A binder for this site has to reconcile two kinds of chemistry. The target, a tunicate protein with a cytosolic fatty-acid binding domain, presents a helix and a neighbouring loop where tryptophan and aliphatic side chains lie among lysines, hydroxyls and backbone polar groups. Covering the greasy surface can displace water that those polar groups need. All structures and outcomes here are model predictions, untested by experiment.

The target sequence is MALAGKWKLDKNENFDEYMKKVGVGWVLRKAGATVSSTTEITQEGNGIRVNTQSTVKSANVLFVPGVEQDVTTMDGRKVKSTLNGDMNSFIIVEKWDGRETTLKWELVGEEVHLTLTCDEVVCKRTHKRC

The starting binder, an 87-residue helical miniprotein, is DNYLTEEELEEDIRILEAWMEKNPEFMRKYRAAMREVERINPELYKQFERELRHFFVQIIRENPNVSEELMMELLEILVKLFREENQ

Predicted starting complex, target first:
């Protein structure tokens, strides 16, 4: 139950600095700051599906926990992505070009928090059920 | 910094050009905007155009019936922001 559901972005802290750190180009950074997104998280068998949709871009990935997968991110990076955890809390690690970022999804109260970390830069995105 | 393969870049060009042929006011504004961006910052122009083209192509893919008006509004916003940061 915990993370299962449909979640709409409500608050977004330090996202531009995170995107710069990850290497997202100017256009996508400005566009990303202006559009809303919705993420649906569901359990499918032994996997966790994370499906993010927006007017601009979407990403829909079925993660098998512990298995490194080839994924193209919403910002276009081609990464090796590994999800660890379960429907109560999980962390996705993305690796590309000798670099790494982590995406931690967790339920805090009635909100879902996504913490994005790349080196010293931390971004917090807060979502409400919709 | 370029996350697109050569094939993906060529596909972006095909998709946007086909859409612009059916949306001539956007095409005119897009070309004028690219000339302005090149004048303001010629070193960033090629990267900016590549990114902007990909951005619009993704909108077309996600929203096949996207209006010319909306696309022109998005273009104007992004060019305005570019001007402000390069002033």
């Amino acid at each position: 139950m915990a993370l299962a559901g449909k979640w709409k972005l409500d608050k977004n802290e330090n996202f531009d600095e995170y995107m710069k750190k990850v290497g997202v180009g100017w256009v996508l950074r400005k566009a990303g700051a202006t559009v809303s997104s919705t993420t649906e998280i569901t359990q499918e068998g032994n996997g966790i599906r994370v499906n993010t949709q927006s007017t601009v871009k979407s990403a829909n990935v079925l993660f098998v926990p512990g298995v490194e997968q080839d994924v193209t991110t919403m910002d276009g990076r081609k990464v090796k992505s590994t999800l660890n955890g379960d429907m109560n809390s999980f962390i996705i690690v993305e690796k590309w070009d000798g670099r790494e970022t982590t995406l931690k999804w967790e339920l805090v109260g009635e909100e879902v928090h996504l913490t994005l970390t790349c080196d010293e830069v931390v971004c917090k995105r807060t979502h409400k059920r919709c | 910094d370029n996350y697109l393969t050569e094939e993906e870049l060529e596909e972006d060009i095909r998709i946007l050009e086909a859409w612009m042929e059916k949306n001539p006011e956007f095409m005119r504004k897009y070309r004028a905007a690219m000339r302005e961006v090149e004048r303001i910052n010629p070193e960033l122009y090629k990267q900016f155009e590549r990114e902007l083209r990909h951005f619009f192509v993704q909108i077309i893919r996600e929203n096949p019936n996207v209006s010319e008006e909306l696309m022109m509004e998005l273009l104007e916003i992004l060019v305005k922001l570019f001007r402000e940061e390069n002033q």

This binder, the first lead, meets the target mainly through its third and fourth helices. Each design is built on the current lead and compared with it.

Adding F55R to the binder should make binding much weaker. F55, on helix 3, lies against the target's V27, A31 and V56, whereas the arginine variant cannot be placed reliably. A charged group is probably a poor substitute for an aromatic ring amid so much hydrocarbon.

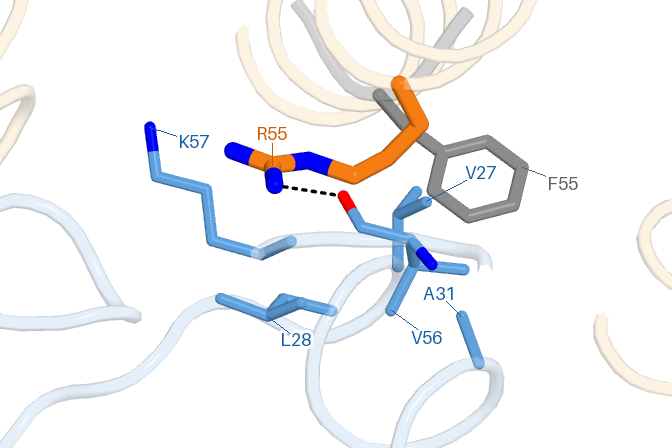
F55R near target V27, L28, A31, V56 and K57, with the old side chain in gray, the new in orange and target residues in blue. The close-ups each come from a single predicted structure, whose polar contacts are dashed; the text follows the consensus of the predictions, so the two can differ.

The binder with E85N should bind far less avidly than the current lead. E85, on helix 4, rests against the target's W26, hydrogen-bonds to it and forms a salt bridge with K30. Asparagine is shorter and neutral, and no dependable complex emerges, suggesting that reach, charge or both matter.

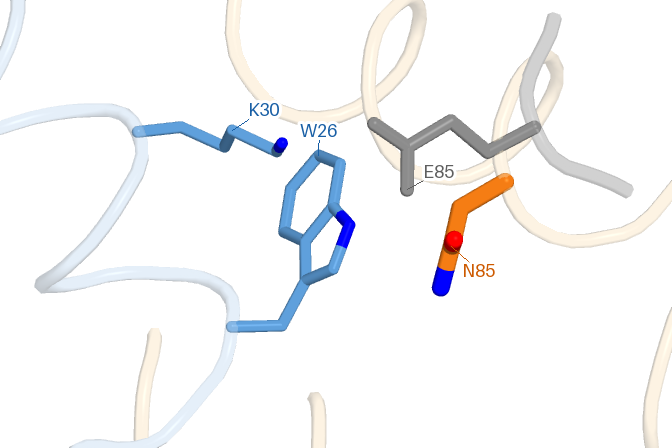
E85N, laid onto the earlier pose, beside target W26 and K30.

With E51Q, E62P and E85R, modelled binding drops sharply. The binder's E51 had hydrogen-bonded to the backbone of target W26 and V27, and its E62 to target S58; now the pose is uncertain. Proline can disrupt helix 3 and arginine may repel target K30, but the causes cannot be separated.

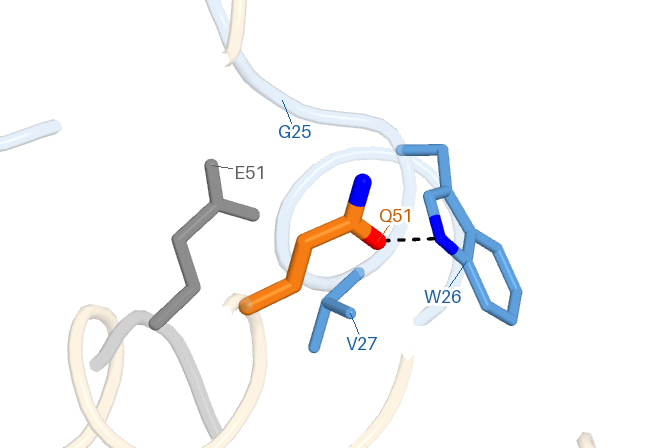
E51Q beside target G25, W26 and V27.

Relative to the current lead, L78I with E85K greatly weakens the predicted association. Both positions, on helix 4, had touched the target's W26 and K30, and the variant has no well-defined placement. Charge reversal beside K30 is a plausible cause, though isoleucine's branching may also contribute.

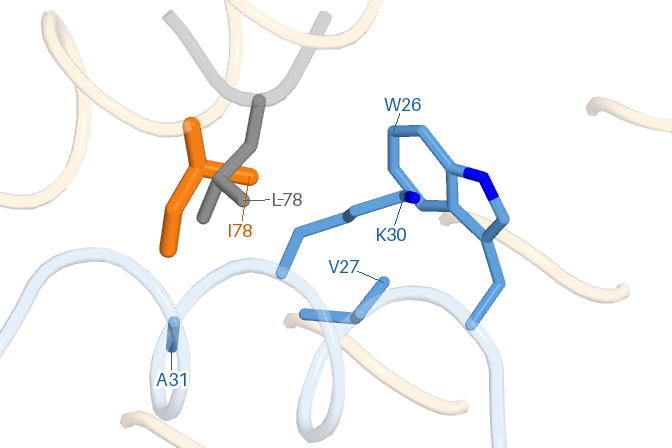
L78I among target W26, V27, K30 and A31.

The computed verdict on F48Y with E85I is much reduced binding. F48, on helix 3, had covered the target's W26 and V27; the new binding geometry is unresolved. Tyrosine brings a hydroxyl to a nonpolar contact, while isoleucine cannot reproduce E85's polar bonds.

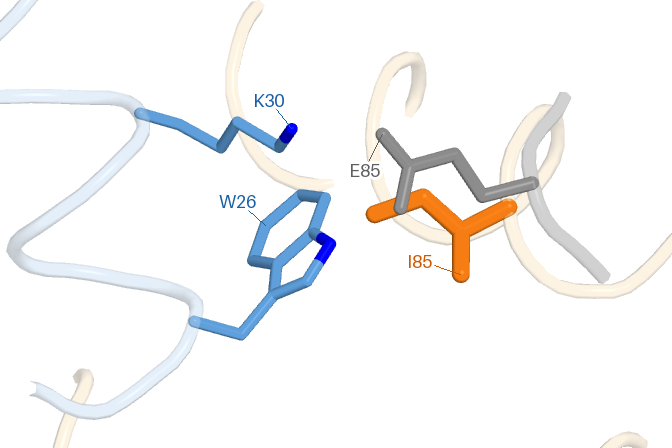
E85I, laid onto the earlier pose, beside target W26 and K30.

The sequence containing E8D, E62Q and F82I is predicted to bind more loosely. E8, on helix 1, had no lasting contact, but E62 bonded to target S58 and F82, on helix 4, leaned on target W26. Losing the charge or the ring could matter, though no trustworthy pose is available to show it.

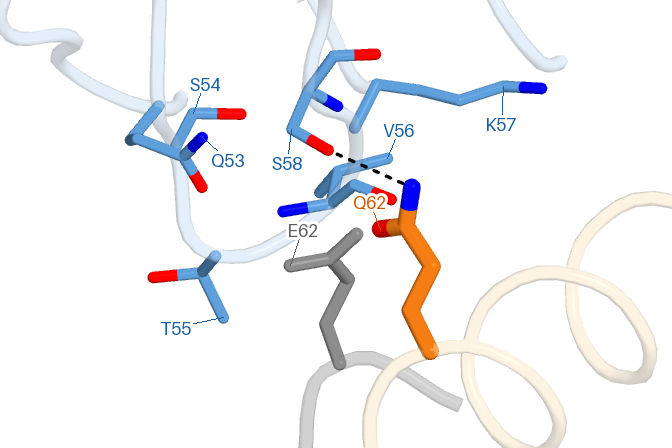
E62Q alongside target residues Q53 through S58.

Adding L44A should make binding tighter, and this design becomes the current lead. Neither leucine nor alanine at this helix 3 position maintains contact with the target. The benefit may be indirect, through the binder's own packing, but the contacts do not explain it.

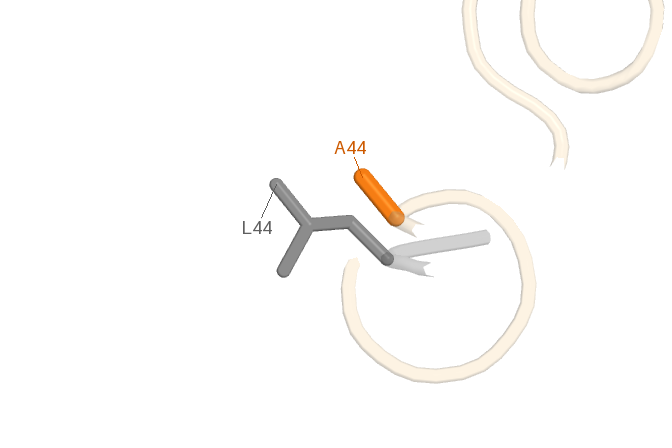
L44A, with no target residue near enough to draw.

The binder with K29E should bind about as avidly as the current lead, which is retained. This helix 2 position stays clear of the target with either charge, probably explaining why the reversal is tolerated.

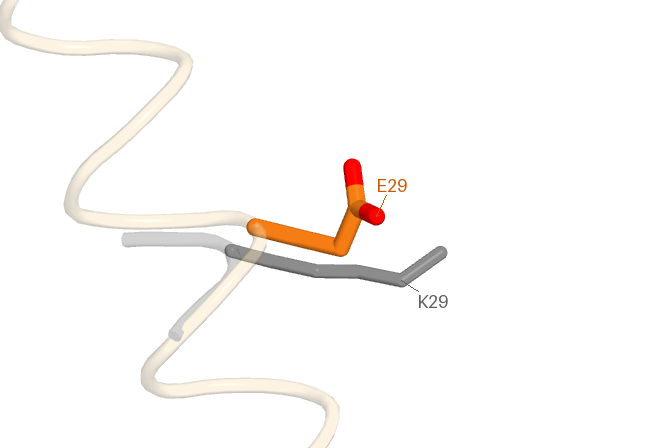
K29E, with no target residue close enough to show.

With E8Y, E51F and F82V, modelled binding falls steeply. In the current lead, E8 only grazes target K78 and F82 only grazes target W26, whereas E51 bonds to the target backbone. Phenylalanine cannot make those bonds, a likely liability, although the variant's uncertain pose leaves the cause open.

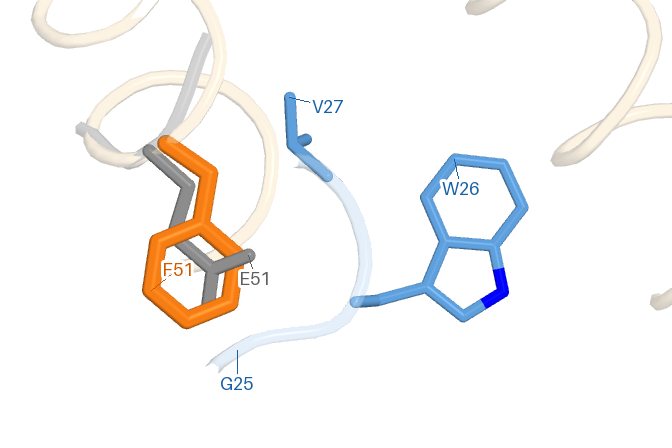
E51F, laid onto the earlier pose, beside target G25, W26 and V27.

Relative to the current lead, L74M leaves the predicted association essentially unaltered and is not adopted. In this setting, neither side chain at this helix 4 position keeps hold of the target.

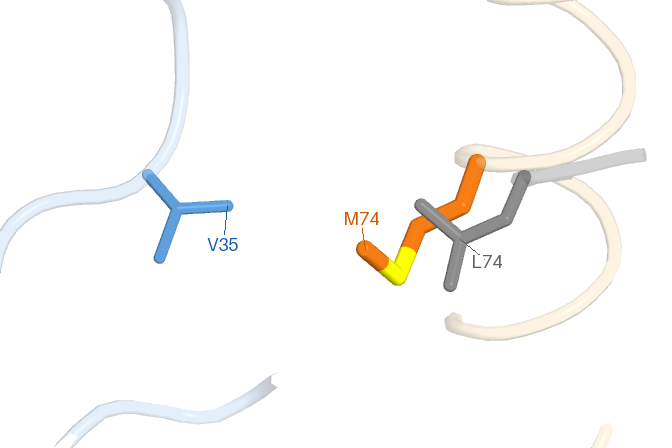
L74M near target V35.

The computed verdict on Y3L, E51A and Q58N is reduced binding. Leucine gives up the contacts that Y3, in the binder's opening loop, made with target G76, R77 and W96, including a hydrogen bond to W96. A51 still touches target V27 but forfeits the backbone bonds, and the shorter N58, on helix 3, only brushes target V56 and K57. Any of these losses could contribute.

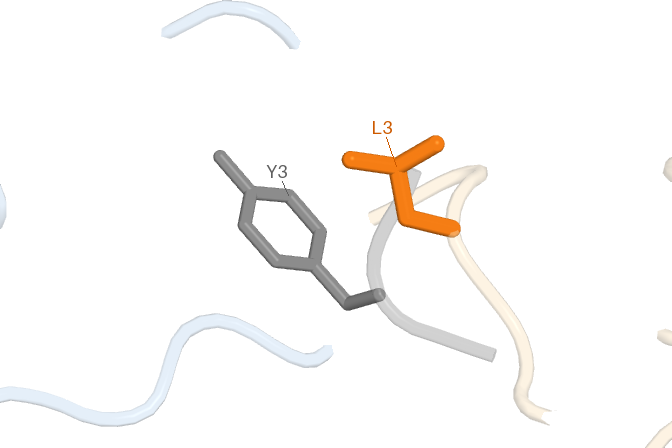
Y3L, with the old binder laid onto the new pose and no target residue near enough to draw.

The sequence containing N2F, E68L and F82W is predicted to bind more tightly and becomes the current lead. W82 settles against target W26, which phenylalanine had only skimmed, so the larger ring plausibly helps. F2 lightly touches target G23 and G25, and position 68 remains out of contact. The gain comes despite Y3 leaving target G76 and R77, and the binder's N63 losing its bond to the backbone of target T55.

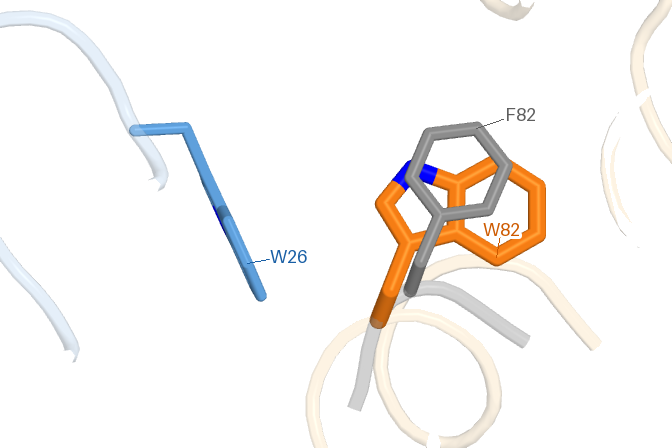
F82W beside target W26.

Adding I15V, Q58S and L74M should make binding tighter, and all three are carried forward. M74 now reaches the target's A31 and V56, and the binder's E62 sits closer against target S58. Position 15, on helix 1, stays off the interface, while binder position 58 still only brushes target K57. Because L74M alone was neutral earlier, methionine's flexible chain may help only in suitable surroundings.

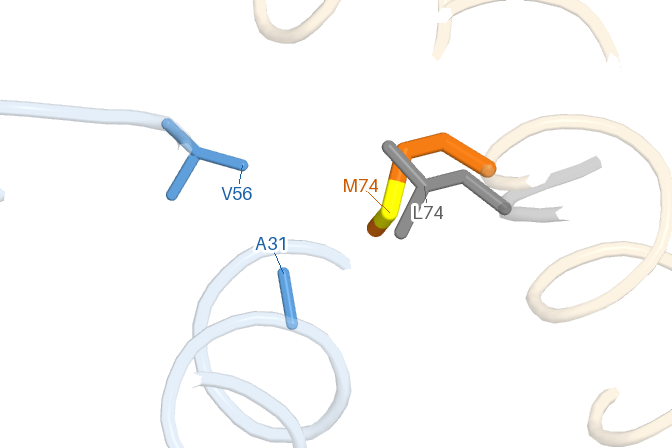
L74M beside target A31 and V56.

The binder with I59F and E85D should bind far less avidly than the current lead. D85 keeps a hydrogen bond to target W26 but loses the packing against it and the salt bridge to K30, suggesting that charge needs sufficient reach. F59, on helix 3, adds target T55 to isoleucine's contact with V56, while E62 lets go of target K57 and S58.

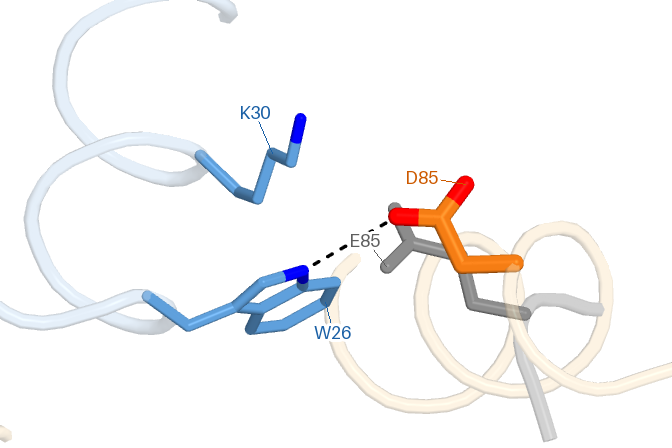
E85D beside target W26 and K30.

With Y3F, E51D and E62Q, modelled binding drops. D51 still touches target V27 but loses the backbone hydrogen bonds, probably because it is too short. Q62 trades bonds with target S58 for one to the backbone of S54, and position 3 is out of contact either way.

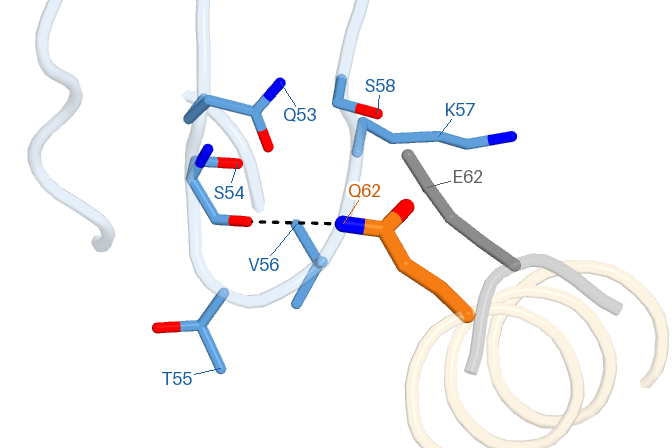
E62Q alongside target residues Q53 through S58.

Relative to the current lead, E62Q, M74L and W82F weaken the predicted association. Q62 loses the hydrogen bonds to target S58, and L74 leaves target A31 and scarcely reaches V56. F82 still meets target W26, so the clearer losses lie at the other two positions, though none is tested alone.

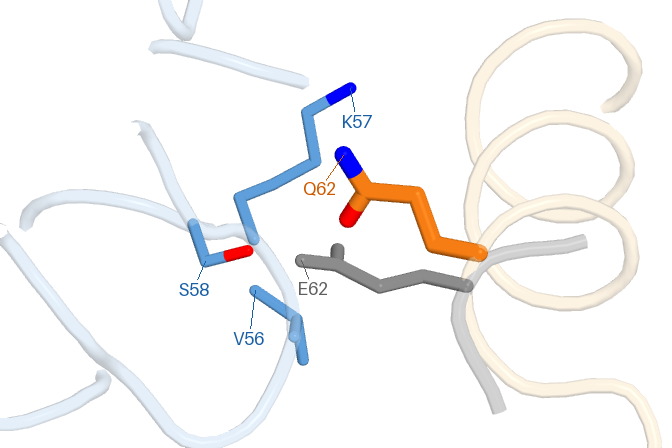
E62Q near target V56, K57 and S58.

The computed verdict on D1E with E62R is reduced binding. The binder's first residue remains out of contact. R62 exchanges the bonds to target S58 for one to the backbone of T55 and sits against K57, where like charges may repel.

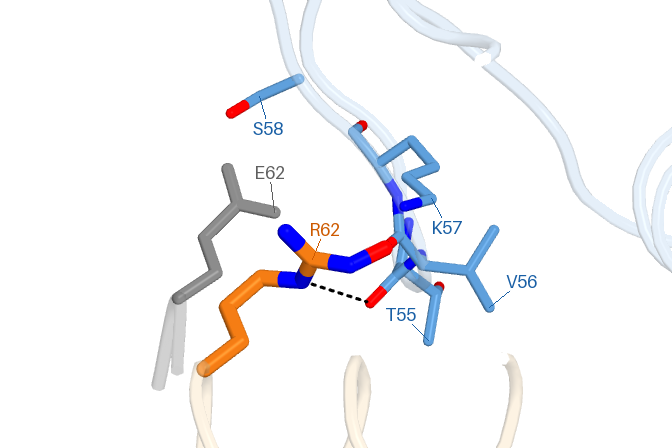
E62R near target T55, V56, K57 and S58.

The sequence containing F48G and L81R is predicted to bind much more loosely. F48 and, from helix 4, L81 both helped cover target W26, and the variant finds no convincing placement. Glycine removes a ring and may loosen helix 3, while arginine brings positive charge near target K30.

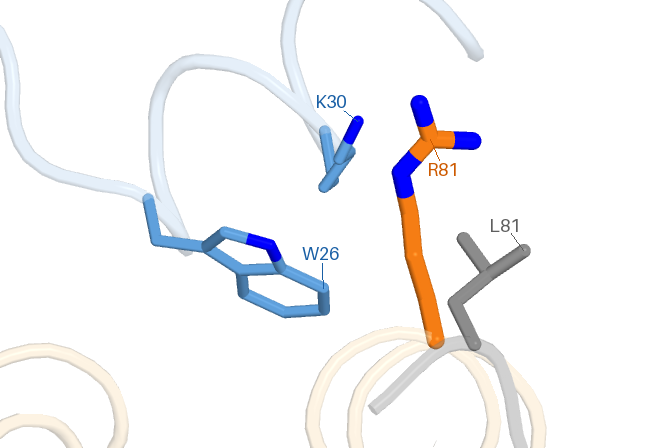
L81R, laid onto the earlier pose, beside target W26 and K30.

Adding V37A and I59W should make binding tighter, and both are kept. W59 preserves the contact with target V56 and hydrogen-bonds to the backbone of T55, something the side chains of isoleucine and phenylalanine cannot do. E62 leaves target S58 for a salt bridge with K57, and L81 regains target K30. Position 37, on helix 2, stays off the interface, though an indirect contribution remains possible.

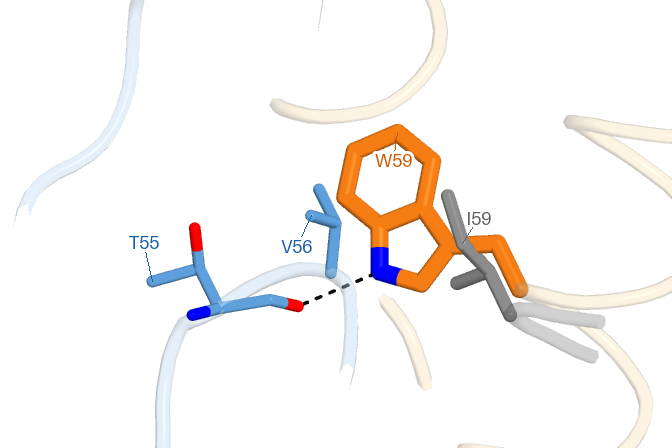
I59W beside target T55 and V56.

This design is the best overall, with a confidently modelled interface and far stronger predicted binding than the start. It carries N2F, I15V, V37A, L44A, Q58S, I59W, E68L, L74M and F82W.

Its sequence is DFYLTEEELEEDIRVLEAWMEKNPEFMRKYRAAMREAERINPEAYKQFERELRHFFVSWIRENPNVSLELMMEMLEILVKLWREENQ

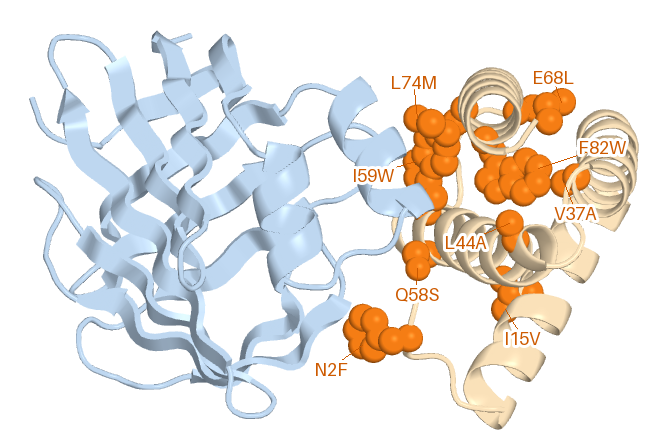
The final complex, with the target pale blue, the binder pale orange and side chains that differ from the start as orange spheres.

The predictions favor a nonpolar face bordered by acids of the right length. On the binder, F48, L81 and W82 cover target W26, L52 meets V27, M74 and L78 meet A31, and F55 spans V27, L28, A31 and V56. Tryptophan at 59 suits the target loop, combining nonpolar contact with a backbone hydrogen bond. Glutamate is favored at 51 for the backbone of target W26 and V27, at 62 for K57 or S58, and at 85 for W26 and K30.

The predictions argue against shortening or neutralizing these glutamates, placing positive charge beside the target's lysines or at position 55, and shrinking the aromatic side chains around target W26. The evidence is firmest for F55 and E85, each changed alone; most other preferences are inferred from combined changes.